The starting design is a 92-residue minibinder that lays two helices and a strand against a largely helical part of its target, the retrovirus-related Pol polyprotein from transposon TNT 1-94 of rosids. All structures and binding effects described here come from computation, not measurement.

Target sequence: MEAYLEALDLWEAIEEDYEVLPLPDNPTVAQIRSYEERKIRKEKAKSCLFAGVSQTIFTRVMALKTAKSIWDYLKEEYARDERIRSMQVLNLMREFELQRMKEFETIKEYYDKLLGIANKVRLLGSDFADSRIVEKILVTVSERE

Starting design: PIESEFARYREALRLARENPENEEEYIRPVMASLPEIFDALDEAIAGRRAGRASPAEETLRERFGLETEVDSDGILRVTDSDGTVVFQARLR

Co-folded model of the target and the binder:
Amino acid sequence: MEAYLEALDLWEAIEEDYEVLPLPDNPTVAQIRSYEERKIRKEKAKSCLFAGVSQTIFTRVMALKTAKSIWDYLKEEYARDERIRSMQVLNLMREFELQRMKEFETIKEYYDKLLGIANKVRLLGSDFADSRIVEKILVTVSERE
Amino acid sequence: PIESEFARYREALRLARENPENEEEYIRPVMASLPEIFDALDEAIAGRRAGRASPAEETLRERFGLETEVDSDGILRVTDSDGTVVFQARLR
Repeated sequence: MEAYLEALDLWEAIEEDYEVLPLPDNPTVAQIRSYEERKIRKEKAKSCLFAGVSQTIFTRVMALKTAKSIWDYLKEEYARDERIRSMQVLNLMREFELQRMKEFETIKEYYDKLLGIANKVRLLGSDFADSRIVEKILVTVSERE
Repeated sequence: PIESEFARYREALRLARENPENEEEYIRPVMASLPEIFDALDEAIAGRRAGRASPAEETLRERFGLETEVDSDGILRVTDSDGTVVFQARLR
């Protein structure tokens, strides 16, 4: 296991050391041929690096590296997005709980504010029960002094 | 005695708490009725701020089981059939 993980690190070093510059716009025949030769040379260097490794092991290392790298990247992006979404939801729920009916605000305006916050939570993919809206209105009304 | 609309709302909340898997069934009718009762309450407040009782106060009484009165401090009180104050608004 560790041996082909080291091979993956060495593979990345070859990718860096054997950089193949892209073709310019309107390349000549010579430029195209040189580009193809450099690509082939880079691929051969990778193959030579793994010269002591069976074709089956080499194929498994490449598939594992690619799949693991893609999987790890997607997992981290999802985890970061989930942390951001969760914080936004918590802030909206705090905003909801802090709402109070203002002195000259209509009941309809107050209801629309509460519903608006609840709908923002729902759009972020979190549950917000309508019963919480009803309960908030009934509590606010009965506690008014 | 006729049960007030707010008493129906409290019962719906109780049932939803006791039966979370059926919450939408109990609360959907409440959510559908809220705009009408809120419009009547807002209209009653606006009328009293203009110095007159609104026809909405009769709607509140006859359709929703809610009584309205203005106290000496200039506060409109809305009470349900058991005398519980369910809403208050300062008129000035």

On the binder's first helix, Phe6 and Tyr9 rest on target Leu138, Leu13 covers Ser131, Val134 and Glu135, and Arg17 forms a salt bridge with Glu135. The second helix runs from target Ser131 past Tyr111 to Ile107, with a hydrophobic middle and an acidic residue toward each end, Glu23 and Asp42. From the third strand, Phe87 reaches target Ile107 and Val141. Each mutant is made from the best design so far, called the template, and compared with it.

Should the binder carry Asp42 to Ala and Arg90 to Phe, its predicted affinity falls sharply. In the template, Asp42 lies against target Thr106 and Ile107 and hydrogen-bonds to the backbone of Ile107 and Lys108, while Arg90 only grazes Glu103. The mutant cannot be placed reliably. Alanine's inability to make those bonds is a plausible cause, though the edits are not separated.

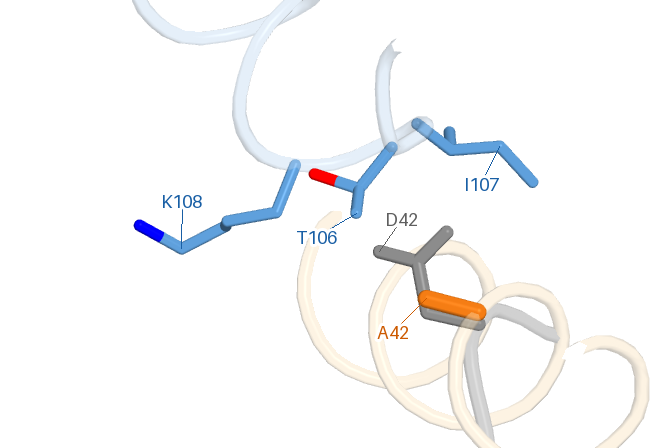
Asp42 to Ala, laid onto the template's pose near target Thr106, Ile107 and Lys108, with the old side chain gray, the new one orange and target residues blue. Throughout, dashed lines are the polar contacts of just the one model drawn; the discussion ignores those that don't recur across predictions.

With Asp42 to Trp and Arg90 to Tyr, the mutant is expected to bind much less readily. Again no dependable pose emerges. Aspartate often caps the start of a helix by accepting hydrogen bonds from exposed backbone NH groups, probably its job at target Ile107 and Lys108. Tryptophan cannot do this, although Tyr90 may also contribute to the loss.

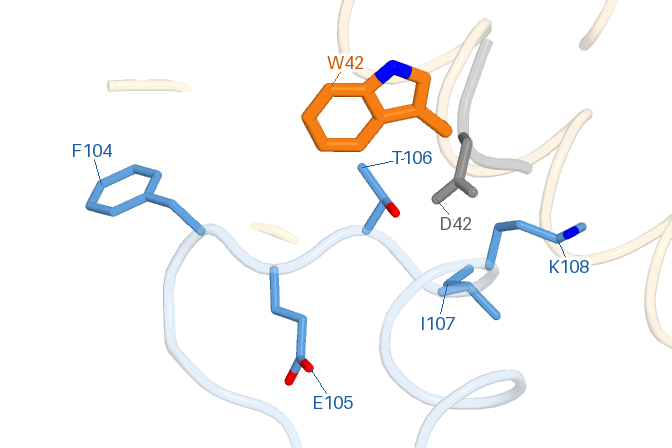
Asp42 to Trp, laid onto the template's pose beside target residues Phe104 through Lys108.

Against the template, Glu23 to Asp with Ile27 to Leu is predicted to make a far poorer binder. Glu23 hydrogen-bonds to the side chain and backbone of target Ser131, and Ile27 sits on Asp130 and Ser131. Both edits are chemically mild, yet the mutant's position becomes uncertain, and the old contacts do not reveal why.

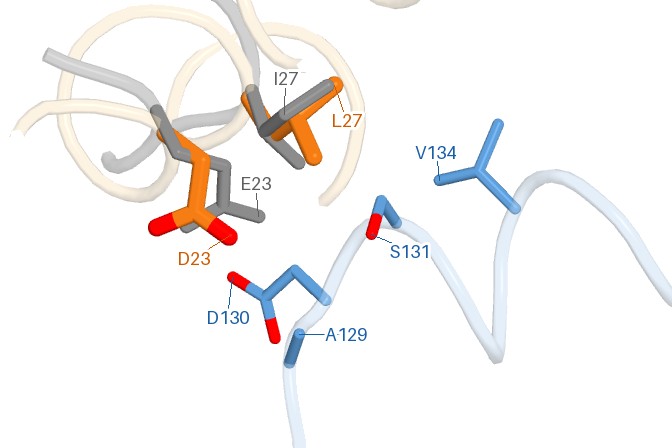
Ile27 to Leu and Glu23 to Asp, with target Ala129, Asp130, Ser131 and Val134.

The mutant bearing Ile27 to His and Phe38 to Tyr is modelled as associating far less readily. Phe38 normally fills a hydrophobic patch formed by target Ile107, Tyr111 and Ile137. With no trustworthy pose, we can only infer that a hydroxyl here, or a polar ring at binder position 27, is costly to bury.

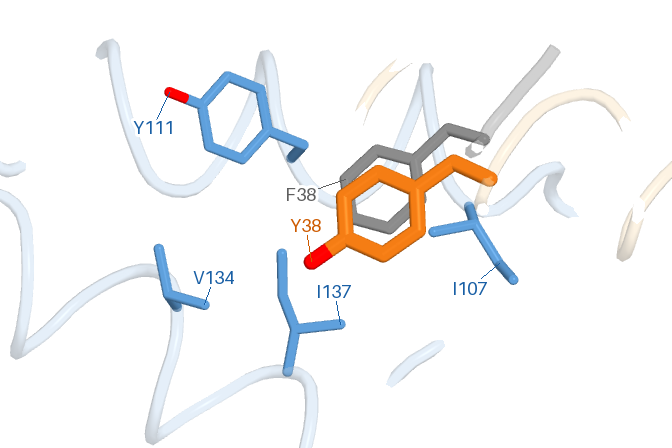
Phe38 to Tyr, with target Ile107, Tyr111, Val134 and Ile137.

Once Leu13 to Tyr and Phe38 to Ile are introduced, the computed binding becomes much weaker. The mutant finds no convincing placement. Tyrosine may be too bulky for Leu13's seat on target Ser131, Val134 and Glu135, or isoleucine, which branches close to the backbone, may fit Phe38's patch badly.

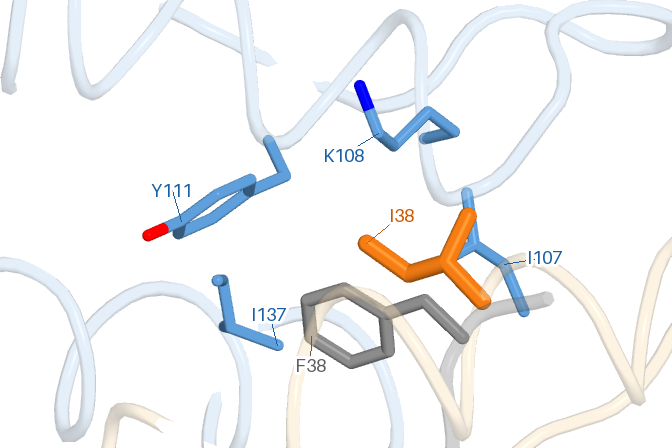
Phe38 to Ile, laid onto the template's pose near target Ile107, Lys108, Tyr111 and Ile137.

Consider Met31 to Phe with Phe87 to Trp. Predicted affinity is lowered. Phe31 keeps methionine's contacts with target Tyr111 and Asp130 and adds Leu115, Ile133 and Val134. Trp87 keeps Ile107 and Val141 and adds Met101 and Ile137. Touching more of the target evidently need not help. The larger rings may shift the fit, since binder Glu23 no longer nestles against target Ser131.

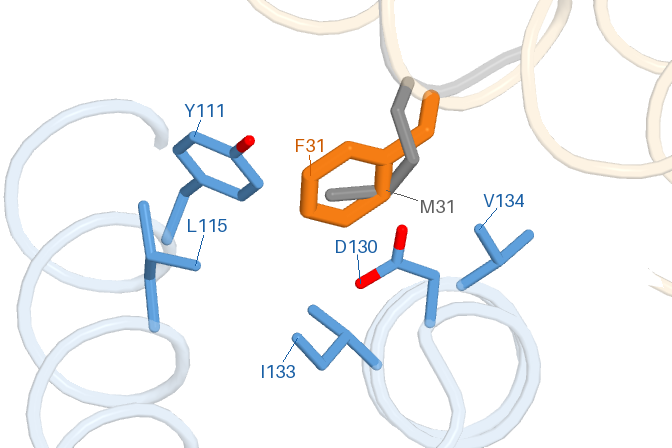
Met31 to Phe, with target Tyr111, Leu115, Asp130, Ile133 and Val134.

Should the binder carry Glu23 to Tyr and Phe87 to Ile, its affinity is expected to fall. Tyr23 bonds to the backbone of target Asp130 and Ser131 but gives up glutamate's bond to the serine side chain. Ile87 keeps target Ile107 and loses Val141. Either loss could matter.

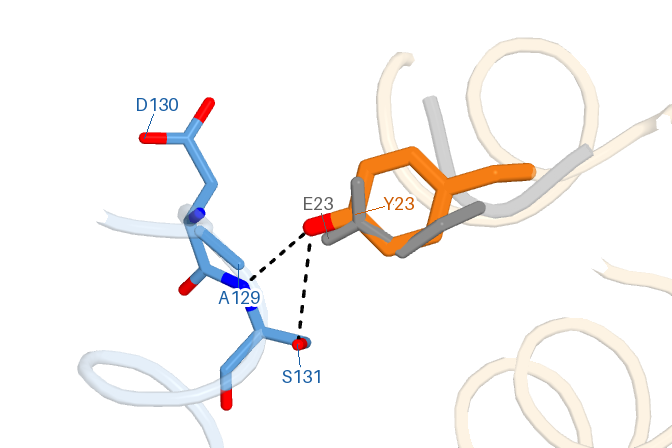
Glu23 to Tyr, with target Ala129, Asp130 and Ser131.

With Ile27 to Met alone, the mutant is predicted to bind more readily, and it becomes the template. Met27 retains target Asp130 and Ser131 and extends to Val134, while binder Glu23 gains a hydrogen bond to the Asp130 backbone. An unbranched, flexible chain probably settles here in a way that isoleucine, leucine and histidine cannot.

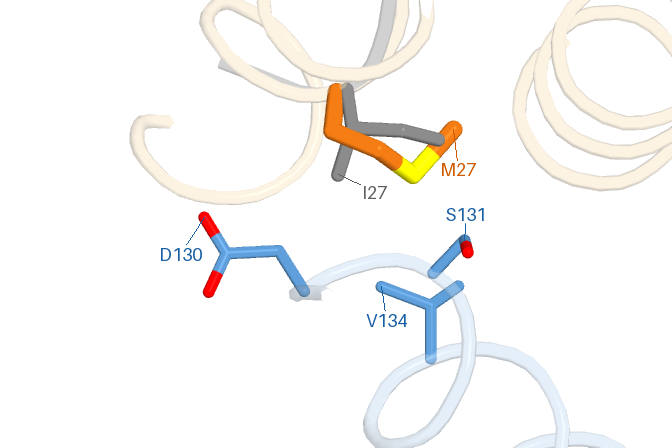
Ile27 to Met, with target Asp130, Ser131 and Val134.

Against this template, Glu23 to Asp is predicted to leave binding essentially unchanged, and it is not kept. The shorter acid loses some close contact with target Ser131 but preserves the bonds to its side chain and to the backbone of Asp130 and Ser131. This casts suspicion on Leu27 in the earlier pairing, although the template has since changed.

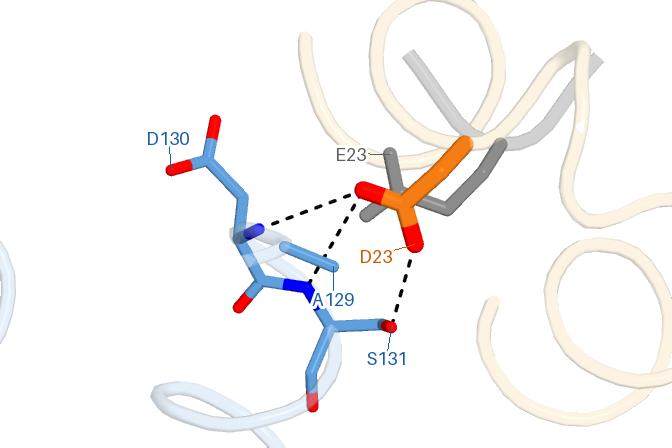
Glu23 to Asp, with target Ala129, Asp130 and Ser131.

The mutant bearing Ala40 to Leu and Thr68 to Val is modelled as associating about as readily as the template, which stays. Neither position, on the binder's second helix and first strand respectively, touches the target consistently before or after. The added hydrophobicity seems to have nothing on the target to work with.

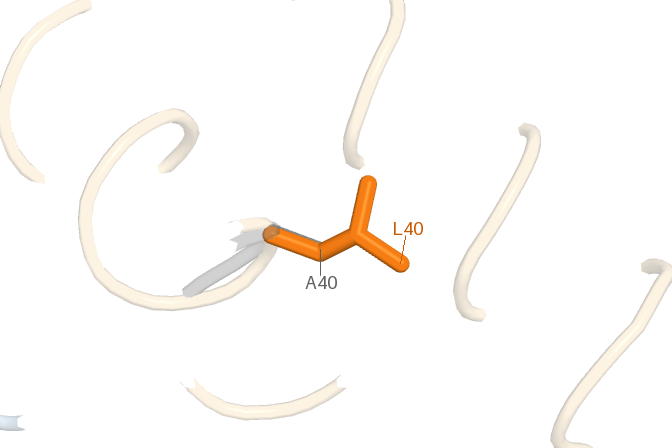
Ala40 to Leu, with no target residue close enough to draw.

Once Asp42 to Asn and Gln88 to Glu are introduced, the binder becomes far weaker by prediction. Asn42 still touches target Thr106 but loses Ile107 and the backbone bonds to Ile107 and Lys108. Gln88 only skims target Arg144 and Glu145, and Glu88 only Arg144. A new contact from binder Phe38 to target Lys108 does not compensate. Since asparagine nearly matches aspartate in shape, the charge at position 42 probably matters, though Glu88 may share the blame.

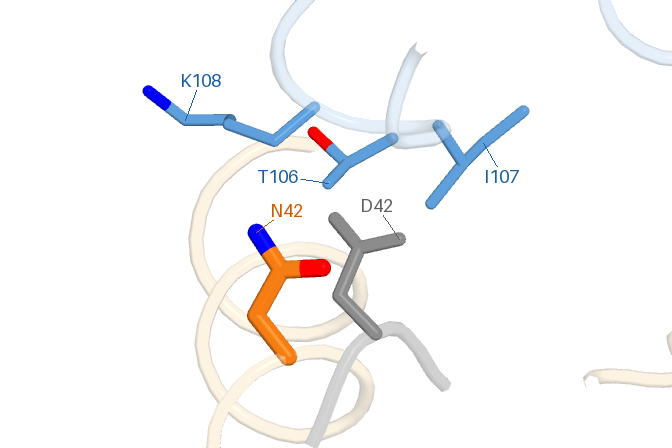
Asp42 to Asn, with target Thr106, Ile107 and Lys108.

Consider Met31 to Gln. Computed affinity is greatly lowered. Met31 leans on target Asp130 in this template, and with glutamine the binder has no credible pose. The side chains are similar in length, so the likely problem is a polar amide in the binder's hydrophobic face, near target Tyr111 and Val134.

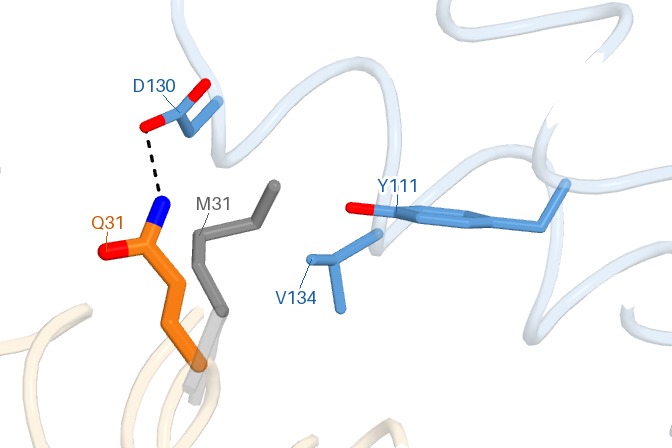
Met31 to Gln, with target Tyr111, Asp130 and Val134.

Should the binder carry Leu34 to Arg and Ile45 to Val, its predicted affinity drops steeply. Leu34 lies against target Tyr111, whereas Ile45 just brushes Ile107. The mutant's placement is unresolved. Burying a positive charge near target Lys108 looks the likelier cost, but neither edit is tested alone.

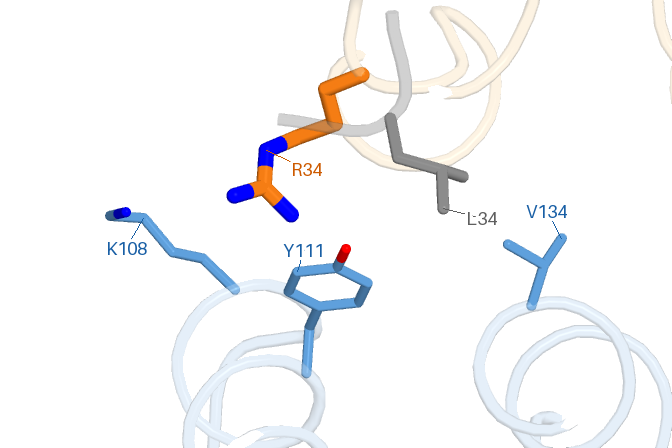
Leu34 to Arg, with target Lys108, Tyr111 and Val134.

With Phe38 to Leu and Leu41 to Met, the mutant is expected to bind more readily, and both edits enter the template. Leu38 holds target Ile107 and Tyr111, though it loses Ile137 in this model. Met41 touches Ile107 as leucine did, and binder Asp39 now meets target Lys108. A smaller side chain at 38, without isoleucine's early branch, may let the helix seat better, but the gain belongs to the pair.

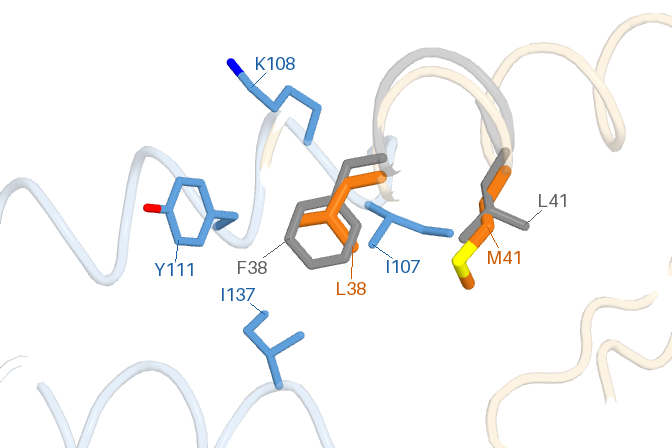
Phe38 to Leu and Leu41 to Met, with target Ile107, Lys108, Tyr111 and Ile137.

Against the template, Phe87 to Ala with Gln88 to Arg is predicted to give a better binder, and both are carried forward. Phe87, by now touching only target Ile107, gives way to an alanine on Val141. Gln88 made only glancing contact with target Val141, Ser142 and Glu143. Arg88 makes a backbone-to-backbone hydrogen bond with Val141, bonds to the Ser142 backbone and lies along Arg144. Removing the ring may let the strand approach and pair with the target, though the credit cannot be divided.

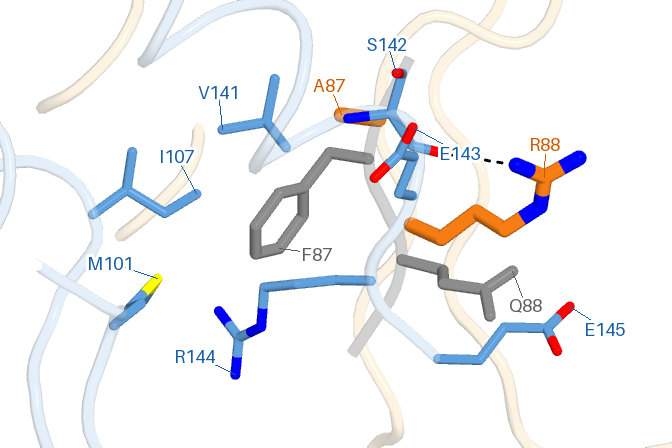
Gln88 to Arg and Phe87 to Ala, with target Met101, Ile107 and Val141 through Glu145.

The mutant bearing Glu23 to Asp and Asp39 to Thr is modelled as associating about as readily as the template, which is retained. Asp23 keeps the hydrogen bonds to target Asp130 and Ser131, while Thr39 largely withdraws from Lys108. Binder Leu34 moves from target Tyr111 to Val134, which Met27 also touches, and binder Pro35 takes up Tyr111. These shifts appear to balance.

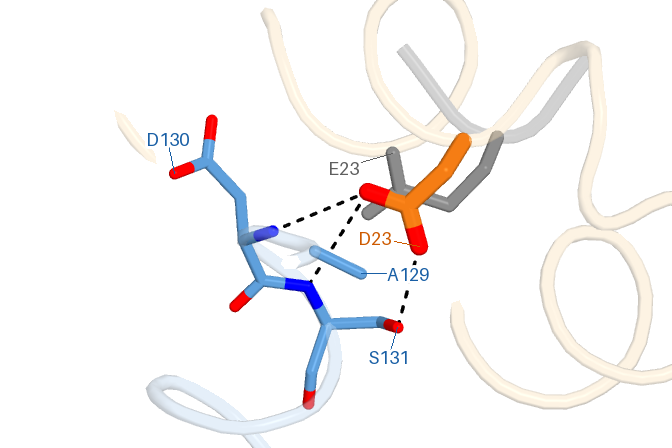
Glu23 to Asp, with target Ala129, Asp130 and Ser131.

Once Glu3 to Pro and Glu23 to Asp are introduced, predicted binding is neither tighter nor weaker, so the template stands. Binder position 3 is in a loop with no lasting target contact either way, and Asp23 again preserves glutamate's hydrogen bonds. Met27 picks up target Val134 while Arg88 slips off target Arg144.

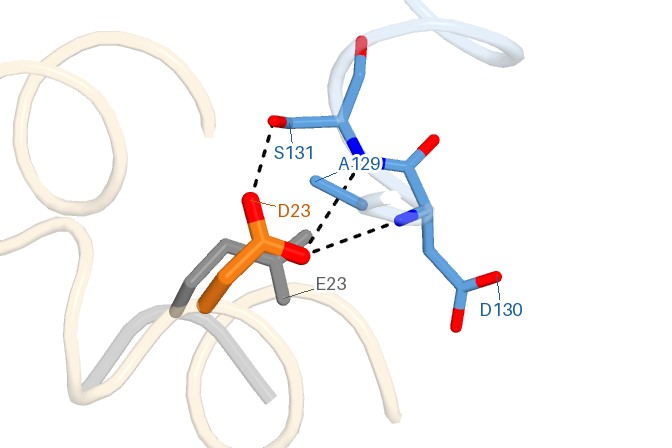
Glu23 to Asp, with target Ala129, Asp130 and Ser131.

Consider Glu23 to Asp with Ala89 to Val. Computed affinity is about the same, and neither edit is adopted. Asp23 bonds as before, and Val89 comes just within reach of target Arg144, which alanine did not steadily contact. Again Met27 gains target Val134 and Arg88 loses Arg144, with little apparent net effect.

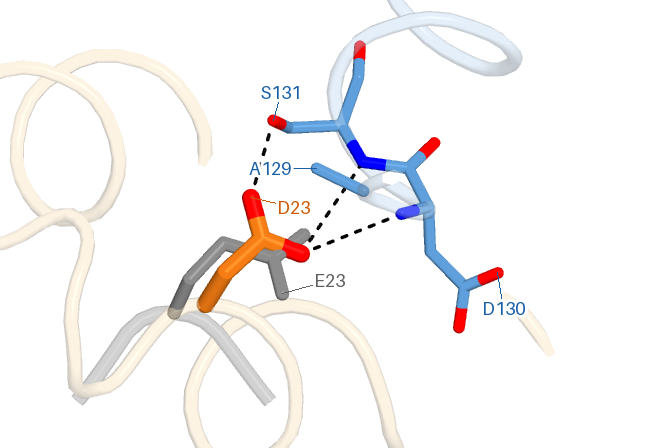
Glu23 to Asp, with target Ala129, Asp130 and Ser131.

The best design overall therefore carries Ile27 to Met, Phe38 to Leu, Leu41 to Met, Phe87 to Ala and Gln88 to Arg. It is predicted to bind far better than the starting design, with a confidently modelled interface.

Final design: PIESEFARYREALRLARENPENEEEYMRPVMASLPEILDAMDEAIAGRRAGRASPAEETLRERFGLETEVDSDGILRVTDSDGTVVARARLR

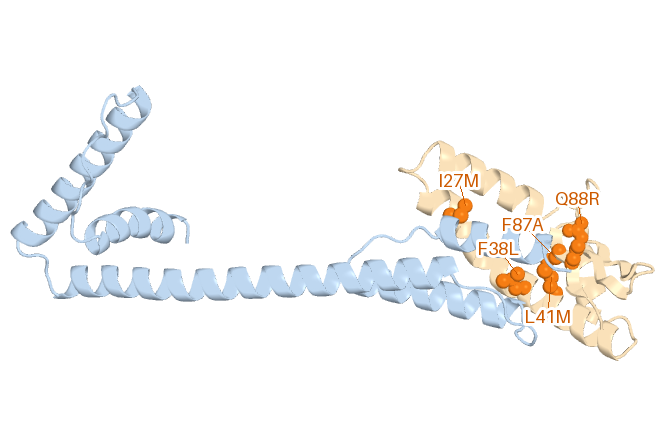
The whole final complex, with the target pale blue, the binder pale orange and side chains that differ from the start as orange spheres.

The predictions favor a hydrophobic binder face held between two acidic anchors. Binder position 23 can be Glu or Asp, bonding to target Asp130 and Ser131. Position 42 should stay Asp, bonding to the backbone of target Ile107 and Lys108, since every mutant replacing it fares far worse, albeit always with a second edit.

Between the anchors, medium-sized nonpolar side chains are preferred: Met27 and Met31 by target Asp130, Leu34 on Tyr111, Leu38 among Ile107, Lys108, Tyr111 and Ile137, and Met41 on Ile107. Binder Phe6, Tyr9, Leu13 and Val30 continue to cover target Leu138 and Val134. On the strand, the favored combination is a small Ala87 with Arg88, and the backbones of binder Val86 and Arg88 pair with target Ser142 and Val141.

The predictions argue against polar or charged groups in the hydrophobic face, most directly at binder position 31. They also discourage enlarging aromatic side chains simply to touch more of the target, and they show no benefit from edits away from the interface.